Researcher: The target is a bacterial AsnC family transcriptional regulator: MATAMVLVTADPGKDRKVAQELKKIKGIEGVCLVSGLYDVVATVRGGSAEDILGTVYDKIRALPGVRGSHTMFCLEV

The starting minibinder is: SNFSPEELLEMIREVEEEFEEQNPMLERSLIEMGVSPEERERLLREHREIFEEQRSYLRRKLEAAEAQ

This is the structural model for those sequences.
């Protein structure tokens, strides 16, 4: 089981729409609007890093209004 | 969804730039937290392996896009 925090930038005026669409994606456990360099943060889980990357590149980055993303995998300590 | 080769190359550059910025920051943070040298080596290796997996994933998409 792998977990990542995915930071998302959205086109102007699209952050709420993007957040709403992110909630519908399987594997996403939480979505927050945020301030600063990014617009939305999603917690993404999957069976492997490859599963999470598929969610990121085939689902998240493919959403209309998503301008970019940054994936932070959780390292276990 | 299908990205162009140009978009995929940009995504690869993004991942590479992010890693180059974050890896030294991670190392400094682990030292400041007092993480043992052995654990630092393990965590830094895992971080690099994840980066390599991200880059490899995107390169496979790029190869598929270029074959079209």
């Amino acid at each position: 089981m792998a977990t990542a925090m995915v930071l998302v930038t959205a086109d102007p005026g699209k952050d709420r729409k993007v957040a709403q669409e992110l909630k519908k994606i399987k594997g996403i456990e939480g979505v927050c609007l945020v301030s600063g360099l990014y617009d939305v943060v999603a917690t993404v889980r999957g069976g492997s890093a490859e599963d999470i990357l598929g969610t990121v590149y085939d689902k998240i980055r493919a959403l209309p209004g998503v301008r970019g993303s940054h994936t932070m995998f959780c390292l276990e300590v | 969804s299908n990205f162009s080769p140009e978009e995929l190359l940009e995504m690869i550059r993004e991942v590479e730039e992010e890693f180059e910025e974050q890896n030294p920051m991670l190392e400094r943070s682990l030292i400041e937290m007092g993480v043992s040298p052995e654990e630092r080596e393990r965590l830094l290796r895992e971080h690099r392996e994840i980066f390599e997996e991200q880059r490899s994933y995107l390169r496979r998409k790029l190869e598929a896009a270029e074959a079209q």

Modeller: Every structure and outcome here reflects a computer prediction of the interface, not a laboratory measurement.

Researcher: The first mutant puts lysine in place of the binder's Glu14, which forms a salt bridge with target Arg61, and glutamine in place of Glu18, which rests against target His70 and hydrogen-bonds to it. Is the target held more firmly than by our template, the starting design?

Modeller: No, far less firmly, the prediction says. Gln18 keeps both interactions with His70, but Lys14 has no steady partner. Replacing a salt bridge with two neighbouring positive charges is the likely cost, though the edits aren't separated.

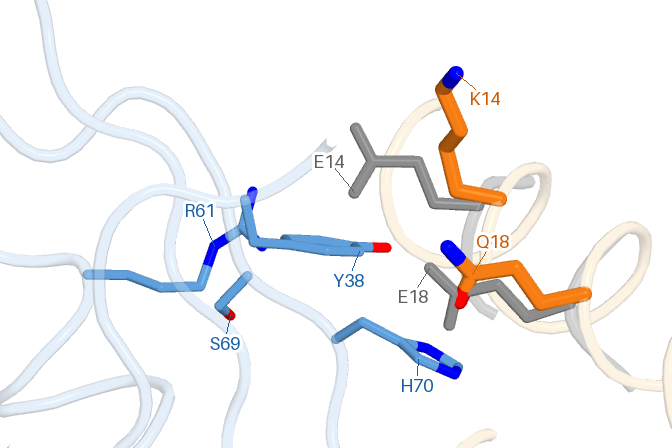
Lysine in place of Glu14 and glutamine in place of Glu18 near target Arg61 and His70, with old side chains gray, new ones orange and target residues blue. These views use one predicted model apiece and draw its polar contacts as dashes; a bond that most other predictions lack is treated as absent in the text.

Researcher: Suppose proline goes in place of Phe3, a binder loop residue lying against target Arg61. What happens to binding?

Modeller: It is expected to weaken. Pro3 makes no lasting contact, and the binder's Ser1 leaves target Ala62. A broad aromatic ring can cover arginine's side chain, which proline probably cannot reach.

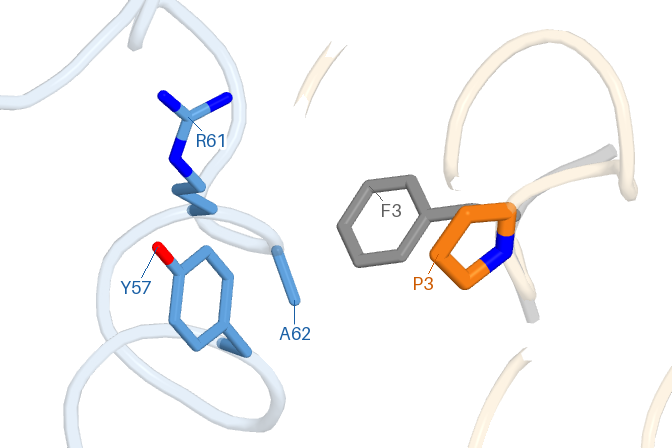
Proline in place of Phe3, with target Tyr57, Arg61 and Ala62.

Researcher: In the binder's second helix, Leu43 touches target Val77, and Gln54 touches target Leu53 and Phe73. What would you expect from valine in place of both?

Modeller: Weaker predicted binding. Val43 shifts to target Leu75, joined by the binder's His47, while Val54 keeps glutamine's partners. Valine is short and favors helices less, which may matter at either site.

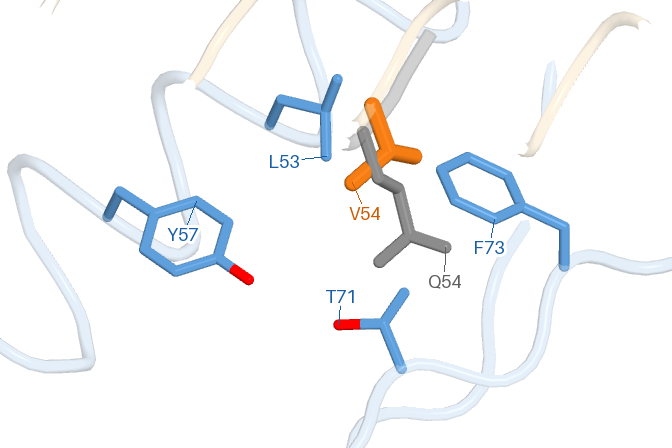
Valine in place of Gln54, with target Leu53, Tyr57 and Phe73.

Researcher: Take leucine in place of both Gln22, which has no steady contact, and Glu53, which hydrogen-bonds to the backbone of target Glu50 while sitting near its negative charge. Is this mutant preferred over the template?

Modeller: No, they are predicted to bind about equally. Leu22 grazes target His70, and the binder's Leu53 settles against target Ala49 and Leu53. Removing the repulsion may be offset by the lost hydrogen bond and a loosening elsewhere: binder Leu43 trades target Val77 for Leu75, which binder Glu46 releases.

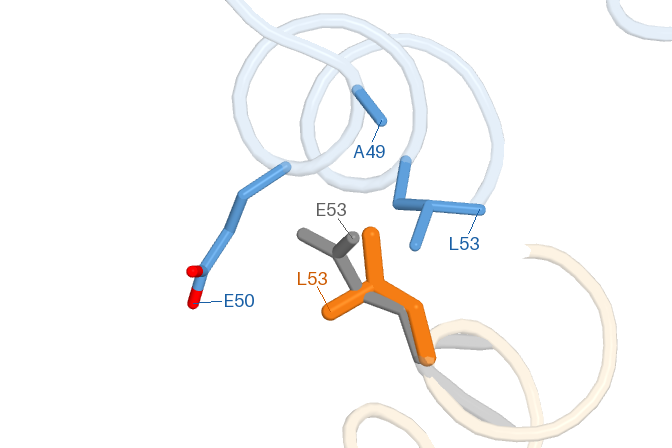
Leucine in place of Glu53, with target Ala49, Glu50 and Leu53.

Researcher: What is your verdict on leucine in place of Phe3, by target Arg61, with aspartate in place of Glu18, by target His70: help, hindrance or neither?

Modeller: A predicted hindrance. Asp18 preserves the His70 interactions, but Leu3 only brushes target Tyr57, and binder Ser1 loses target Ala62. Given the proline result, I suspect the missing ring.

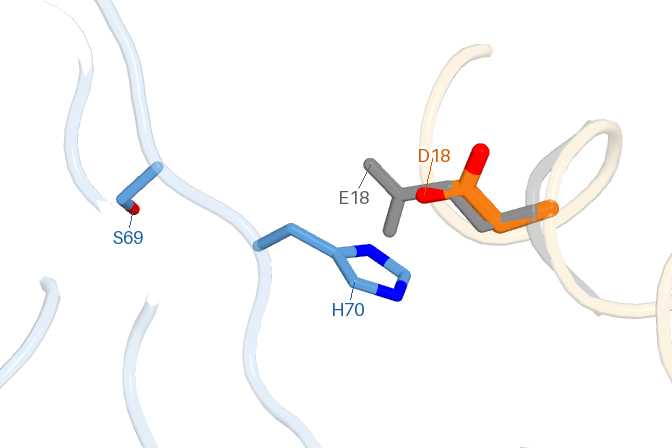
Aspartate in place of Glu18, with target Ser69 and His70.

Researcher: Would tyrosine in place of Glu18, the binder's hydrogen-bonding partner for target His70, bind better or worse?

Modeller: About the same, as modelled. Tyr18 lies against target His70 and Met72 but gives up the hydrogen bond, plausibly an even trade.

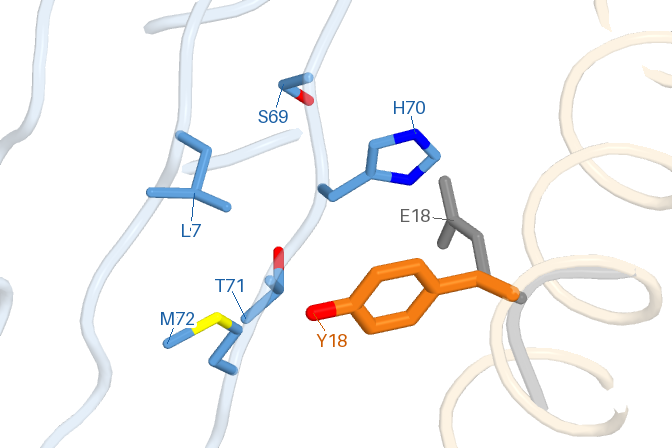
Tyrosine in place of Glu18, with target Leu7, His70 and Met72.

Researcher: Does isoleucine in place of Gln54, which meets target Leu53 and Phe73, give a firmer hold?

Modeller: No, a looser one is predicted. Ile54 has the same partners, and only the distant contact of binder Ser1 with target Ala62 disappears, so contacts explain little. Like valine, isoleucine branches close to the backbone and may fit awkwardly.

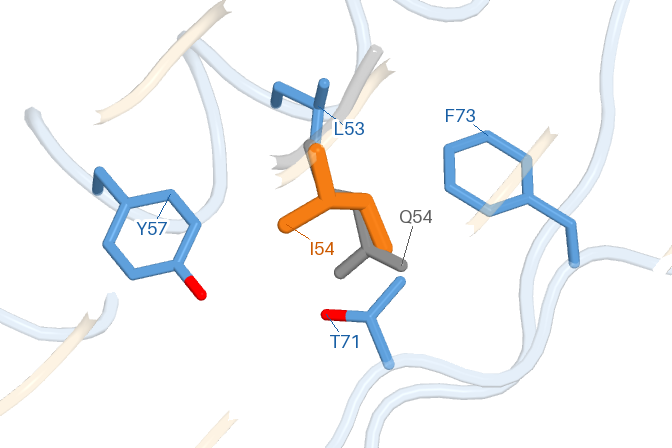
Isoleucine in place of Gln54, with target Leu53, Tyr57 and Phe73.

Researcher: The binder's Tyr57 nestles against target Glu50, Leu53 and Tyr57 and hydrogen-bonds to target Asp58. Suppose we put glutamate in place of it, and glutamine in place of Phe3, beside target Arg61. What follows?

Modeller: Predicted binding weakens sharply, and the binder has no reliable placement. Two aromatic contacts are removed together, and Glu57 would bring a negative charge near the target's acidic Glu50 and Asp58. Either edit could contribute.

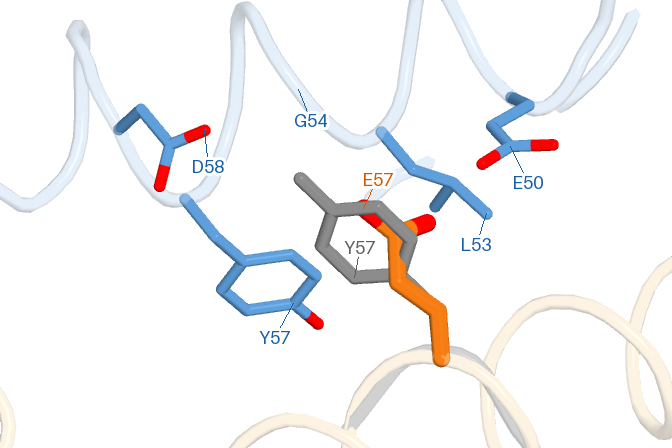
Glutamate in place of binder Tyr57, overlaid on the template's pose, with target Glu50, Leu53, Tyr57 and Asp58.

Researcher: What would you expect from leucine in place of that same binder Tyr57, plus glutamate in place of Lys61, which forms a salt bridge with target Asp58?

Modeller: A large drop in predicted strength. Leu57 still touches target Leu53 and Tyr57, but Glu61 finds no partner. Binder Gln54 gains a hydrogen bond to target Tyr57, while contacts with target Ala62 and Val77 vanish. Stripping Asp58 of both partners and setting an acid nearby probably hurts.

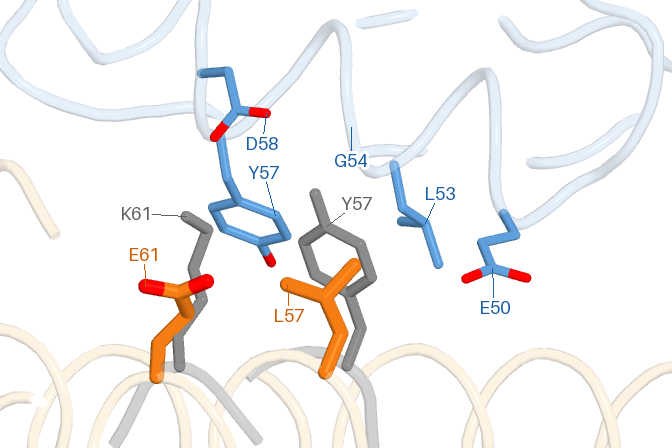
Leucine in place of binder Tyr57 and glutamate in place of Lys61, with target Leu53, Tyr57 and Asp58.

Researcher: Consider lysine in place of Arg42, which hydrogen-bonds to the backbone of target Glu76, and tryptophan in place of binder Tyr57, Asp58's hydrogen-bond partner. Is that preferred?

Modeller: No, the template is predicted to bind better. Trp57 keeps tyrosine's packing and adds target Gly54, but lacks the bond to Asp58. Lys42 holds nothing steadily, and contacts with target Ala62 and Leu75 fade. Extra bulk apparently doesn't repay these losses.

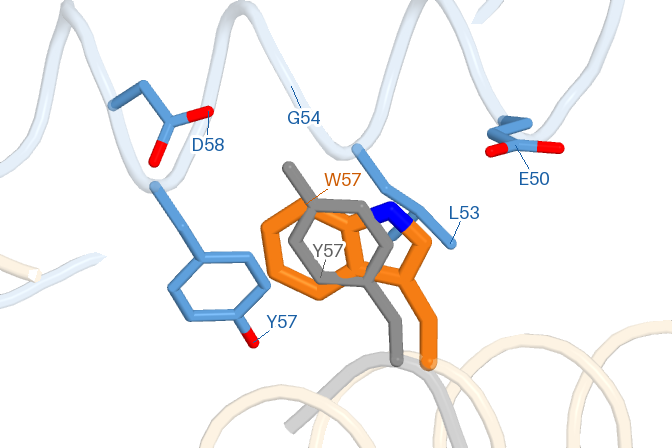
Tryptophan in place of binder Tyr57, with target Glu50, Gly54 and Asp58.

Researcher: And your verdict on tyrosine in place of Ile50, which touches target Phe73, with leucine in place of Glu53, next to target Glu50?

Modeller: A predicted help, and this mutant becomes the template. Tyr50 spans target Ala49, Phe73 and Leu75, while the new leucine only skims target Ala49 and Leu53. Binder Leu43 moves from target Val77 to Leu75, binder His47 joins it, and binder Glu46 hydrogen-bonds to the backbone of target Glu76. The ring's wider coverage of this hydrophobic patch seems the likelier cause, though the leucine may contribute.

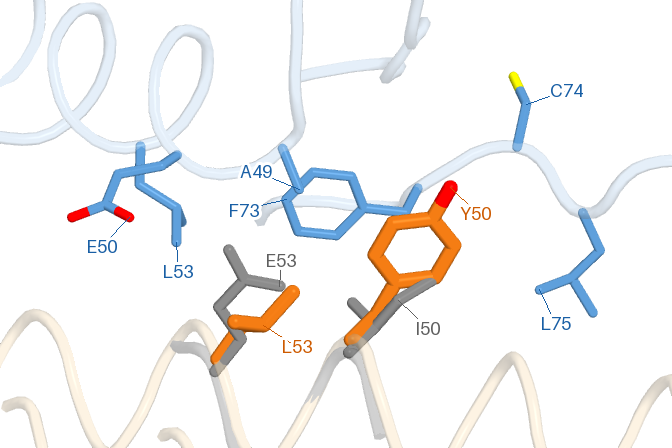
Tyrosine in place of Ile50 and leucine in place of Glu53, with target Ala49, Phe73 and Leu75.

Researcher: How does asparagine in place of Glu18, at target His70, compare when paired with isoleucine in place of that three-way contact, Tyr50?

Modeller: Worse than the new template, by prediction. Asn18 retains the His70 interactions, but Ile50 reaches only target Phe73. Binder Glu46 loses its backbone bond and His47 leaves target Leu75, suggesting that the ring supports its neighbours.

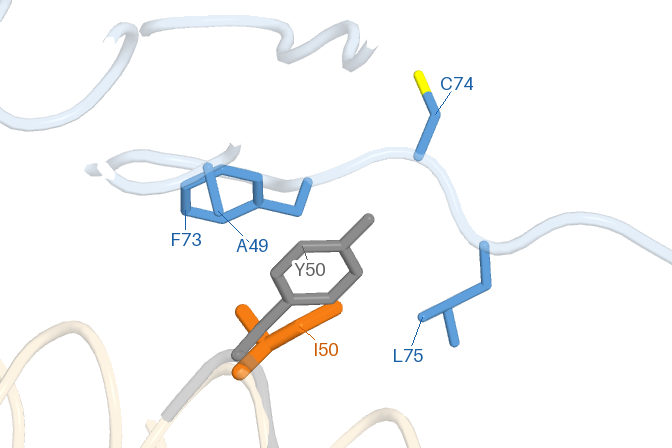
Isoleucine in place of Tyr50, with target Ala49, Phe73 and Leu75.

Researcher: Is the hold firmer if isoleucine in place of Tyr50 comes instead with tyrosine in place of Glu18, changing the same two contact sites?

Modeller: No, it is computed to be weaker. Tyr18 covers target His70 and Met72, but the same losses recur around Ile50, and binder Tyr57 drops its bond to target Asp58. Since Tyr18 alone was neutral earlier, this points again to Tyr50's value.

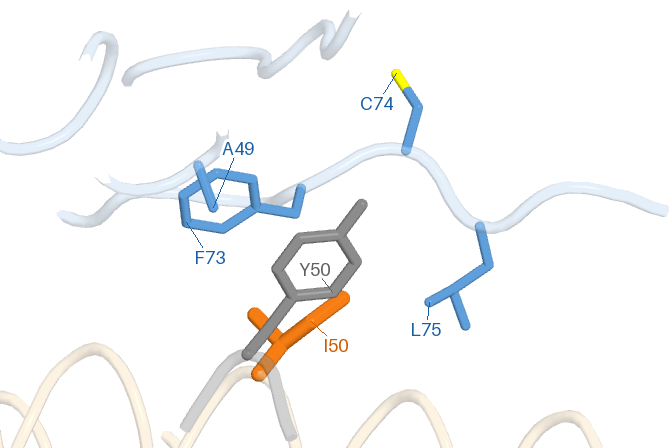
Isoleucine in place of Tyr50, with target Ala49, Phe73 and Leu75.

Researcher: Suppose asparagine goes in place of the binder's Arg60, which forms a salt bridge with target Glu50. What happens?

Modeller: Probably little change in predicted binding, so the template stays. The bridge disappears, while binder Leu53 sits more snugly on target Ala49 and Leu53. That may compensate, or the bridge may simply be worth little.

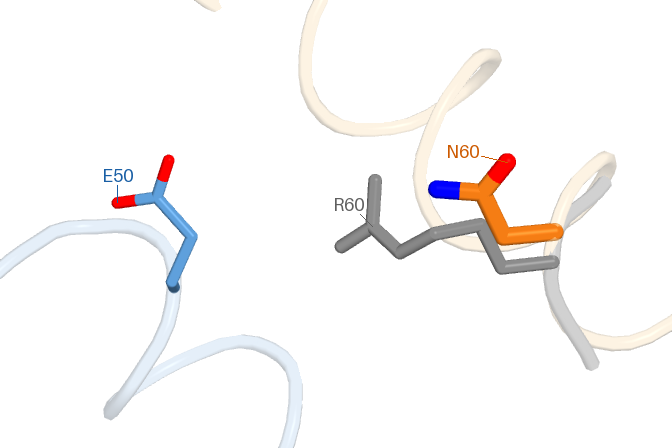
Asparagine in place of Arg60, with target Glu50.

Researcher: What do you expect from alanine in place of Phe3, on target Arg61, and methionine in place of Leu26, which grazes target Leu75?

Modeller: Weaker binding is predicted. Met26 is just as marginal, Ala3 has no stable contact, and binder Glu46 and His47 lose their backbone bond and Leu75 contact respectively. Uncovering Arg61 is again a plausible cause.

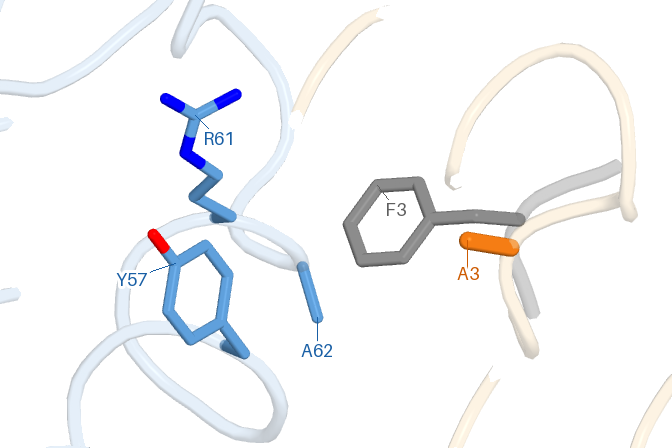
Alanine in place of Phe3, with target Tyr57, Arg61 and Ala62.

Researcher: Binder Leu53 lightly touches target Ala49 and Leu53, and binder Tyr57 sits among target Glu50, Leu53, Tyr57 and Asp58. Is a mutant with alanine in place of the first and arginine in place of the second preferred?

Modeller: No, the template is predicted to be far better, and the mutant cannot be placed with confidence. Arginine might seem suited to the nearby acids, but both edits remove hydrophobic cover from target Leu53, which charge probably cannot replace.

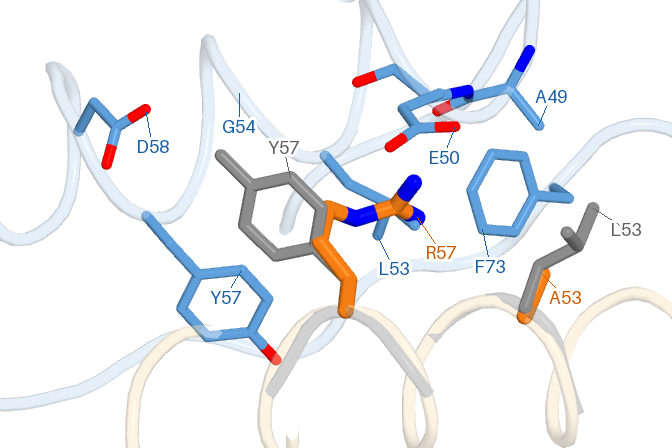
Alanine in place of binder Leu53 and arginine in place of binder Tyr57, overlaid on the template's pose, with target Glu50, Leu53 and Asp58.

Researcher: In the first helix, Met11 lies against target Tyr57 and Arg61, and Val15 just reaches target Tyr57. Your verdict on glutamine in place of Met11 and tryptophan in place of Val15?

Modeller: A major hindrance in the prediction. Gln11 hydrogen-bonds to Arg61 and Trp15 meets target His70, but binder Glu14 loses its salt bridge, Leu43 its contact with target Leu75, and Glu46 its backbone bond. Lost hydrophobic packing or an oversized ring may be shifting the binder.

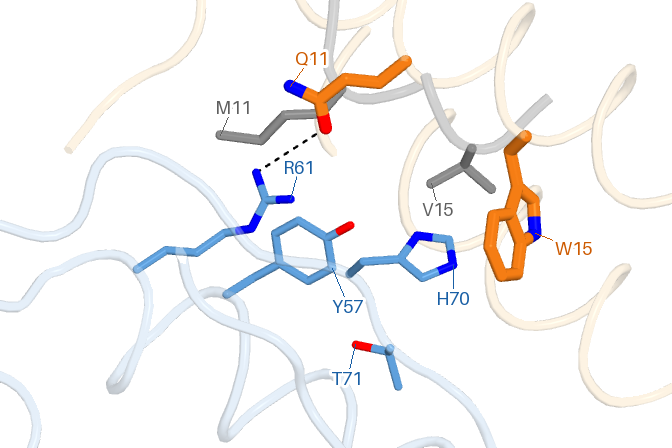
Glutamine in place of Met11 and tryptophan in place of Val15, with target Tyr57, Arg61 and His70.

Researcher: Would phenylalanine in place of Glu18, still hydrogen-bonded to target His70, bind better or worse?

Modeller: Better, as predicted, so it becomes the template. Phe18 lies against target His70 and Met72, where a nonpolar ring seems to outweigh the hydrogen bond. Tyrosine had the same partners without a gain, so contacts don't explain the difference. Its hydroxyl may be unwelcome, or the different template may matter.

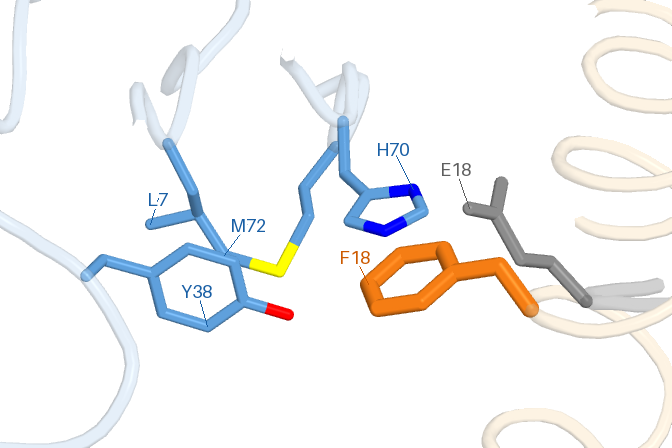
Phenylalanine in place of Glu18, with target Leu7, His70 and Met72.

Researcher: Binder Glu46 touches target Leu75 and bonds to Glu76's backbone, while binder Gln54 now touches target Leu53 and hydrogen-bonds to target Tyr57. Do aspartate in place of Glu46 and tyrosine in place of Gln54 tighten the hold?

Modeller: No, the modelled hold loosens. Tyr54 keeps glutamine's interactions and adds packing on target Tyr57 and Thr71, but Asp46 scarcely reaches Leu75 and loses the backbone bond. The shorter acid, crowding by the ring, or both could be responsible.

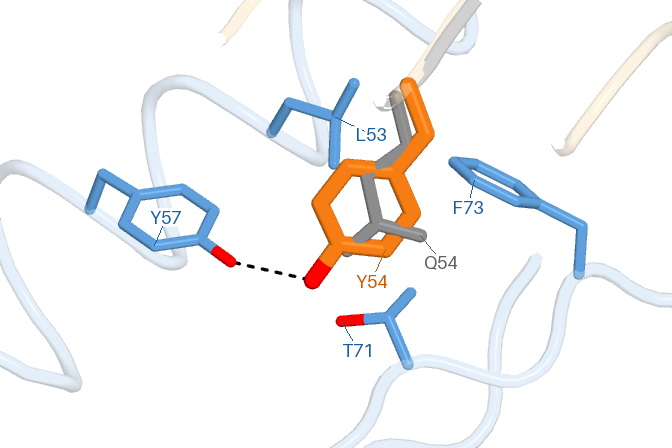
Tyrosine in place of Gln54, with target Leu53, Tyr57 and Thr71.

Researcher: Which design is best overall?

Modeller: The one with phenylalanine in place of Glu18, tyrosine in place of Ile50 and leucine in place of Glu53. It is predicted to bind far better than the start, with a confidently modelled interface: SNFSPEELLEMIREVEEFFEEQNPMLERSLIEMGVSPEERERLLREHREYFELQRSYLRRKLEAAEAQ

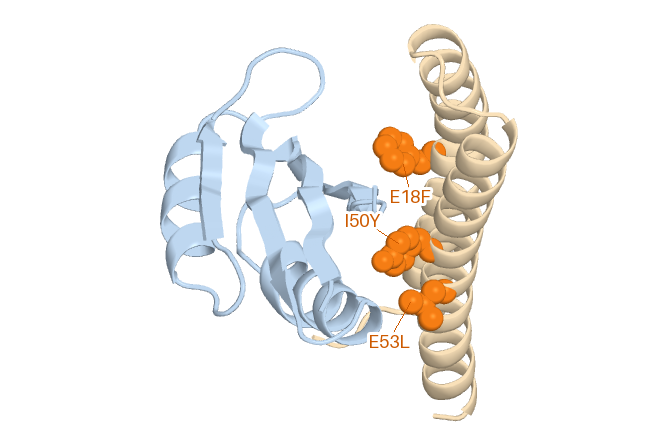
The final complex, with the target pale blue, the binder pale orange and side chains that differ from the start as orange spheres.

Researcher: What does this target want from a binder?

Modeller: The predictions favor aromatic rings at four binder positions: Phe3 on target Arg61, Phe18 on His70 and Met72, Tyr50 across Ala49, Phe73 and Leu75, and Tyr57 against Glu50, Leu53 and Tyr57. Hydrophobic Met11 and Leu58 help cover target Tyr57, while Leu43 and His47 cover target Leu75.

They also favor keeping complementary charges, binder Glu14 for target Arg61 and binder Lys61 for target Asp58, along with long polar side chains: Arg42 and Glu46 for the backbone of target Glu76, and Gln54 for target Tyr57. Binder Arg60 appears dispensable.

Avoid reversing those charges, giving up the rings, or putting valine or isoleucine at binder position 54. Much of this is inferred from paired edits, but mutants with a charged residue at binder position 57 fare especially poorly in the predictions, and extra bulk at 15, 54 or 57 brings no predicted gain in the combinations tried.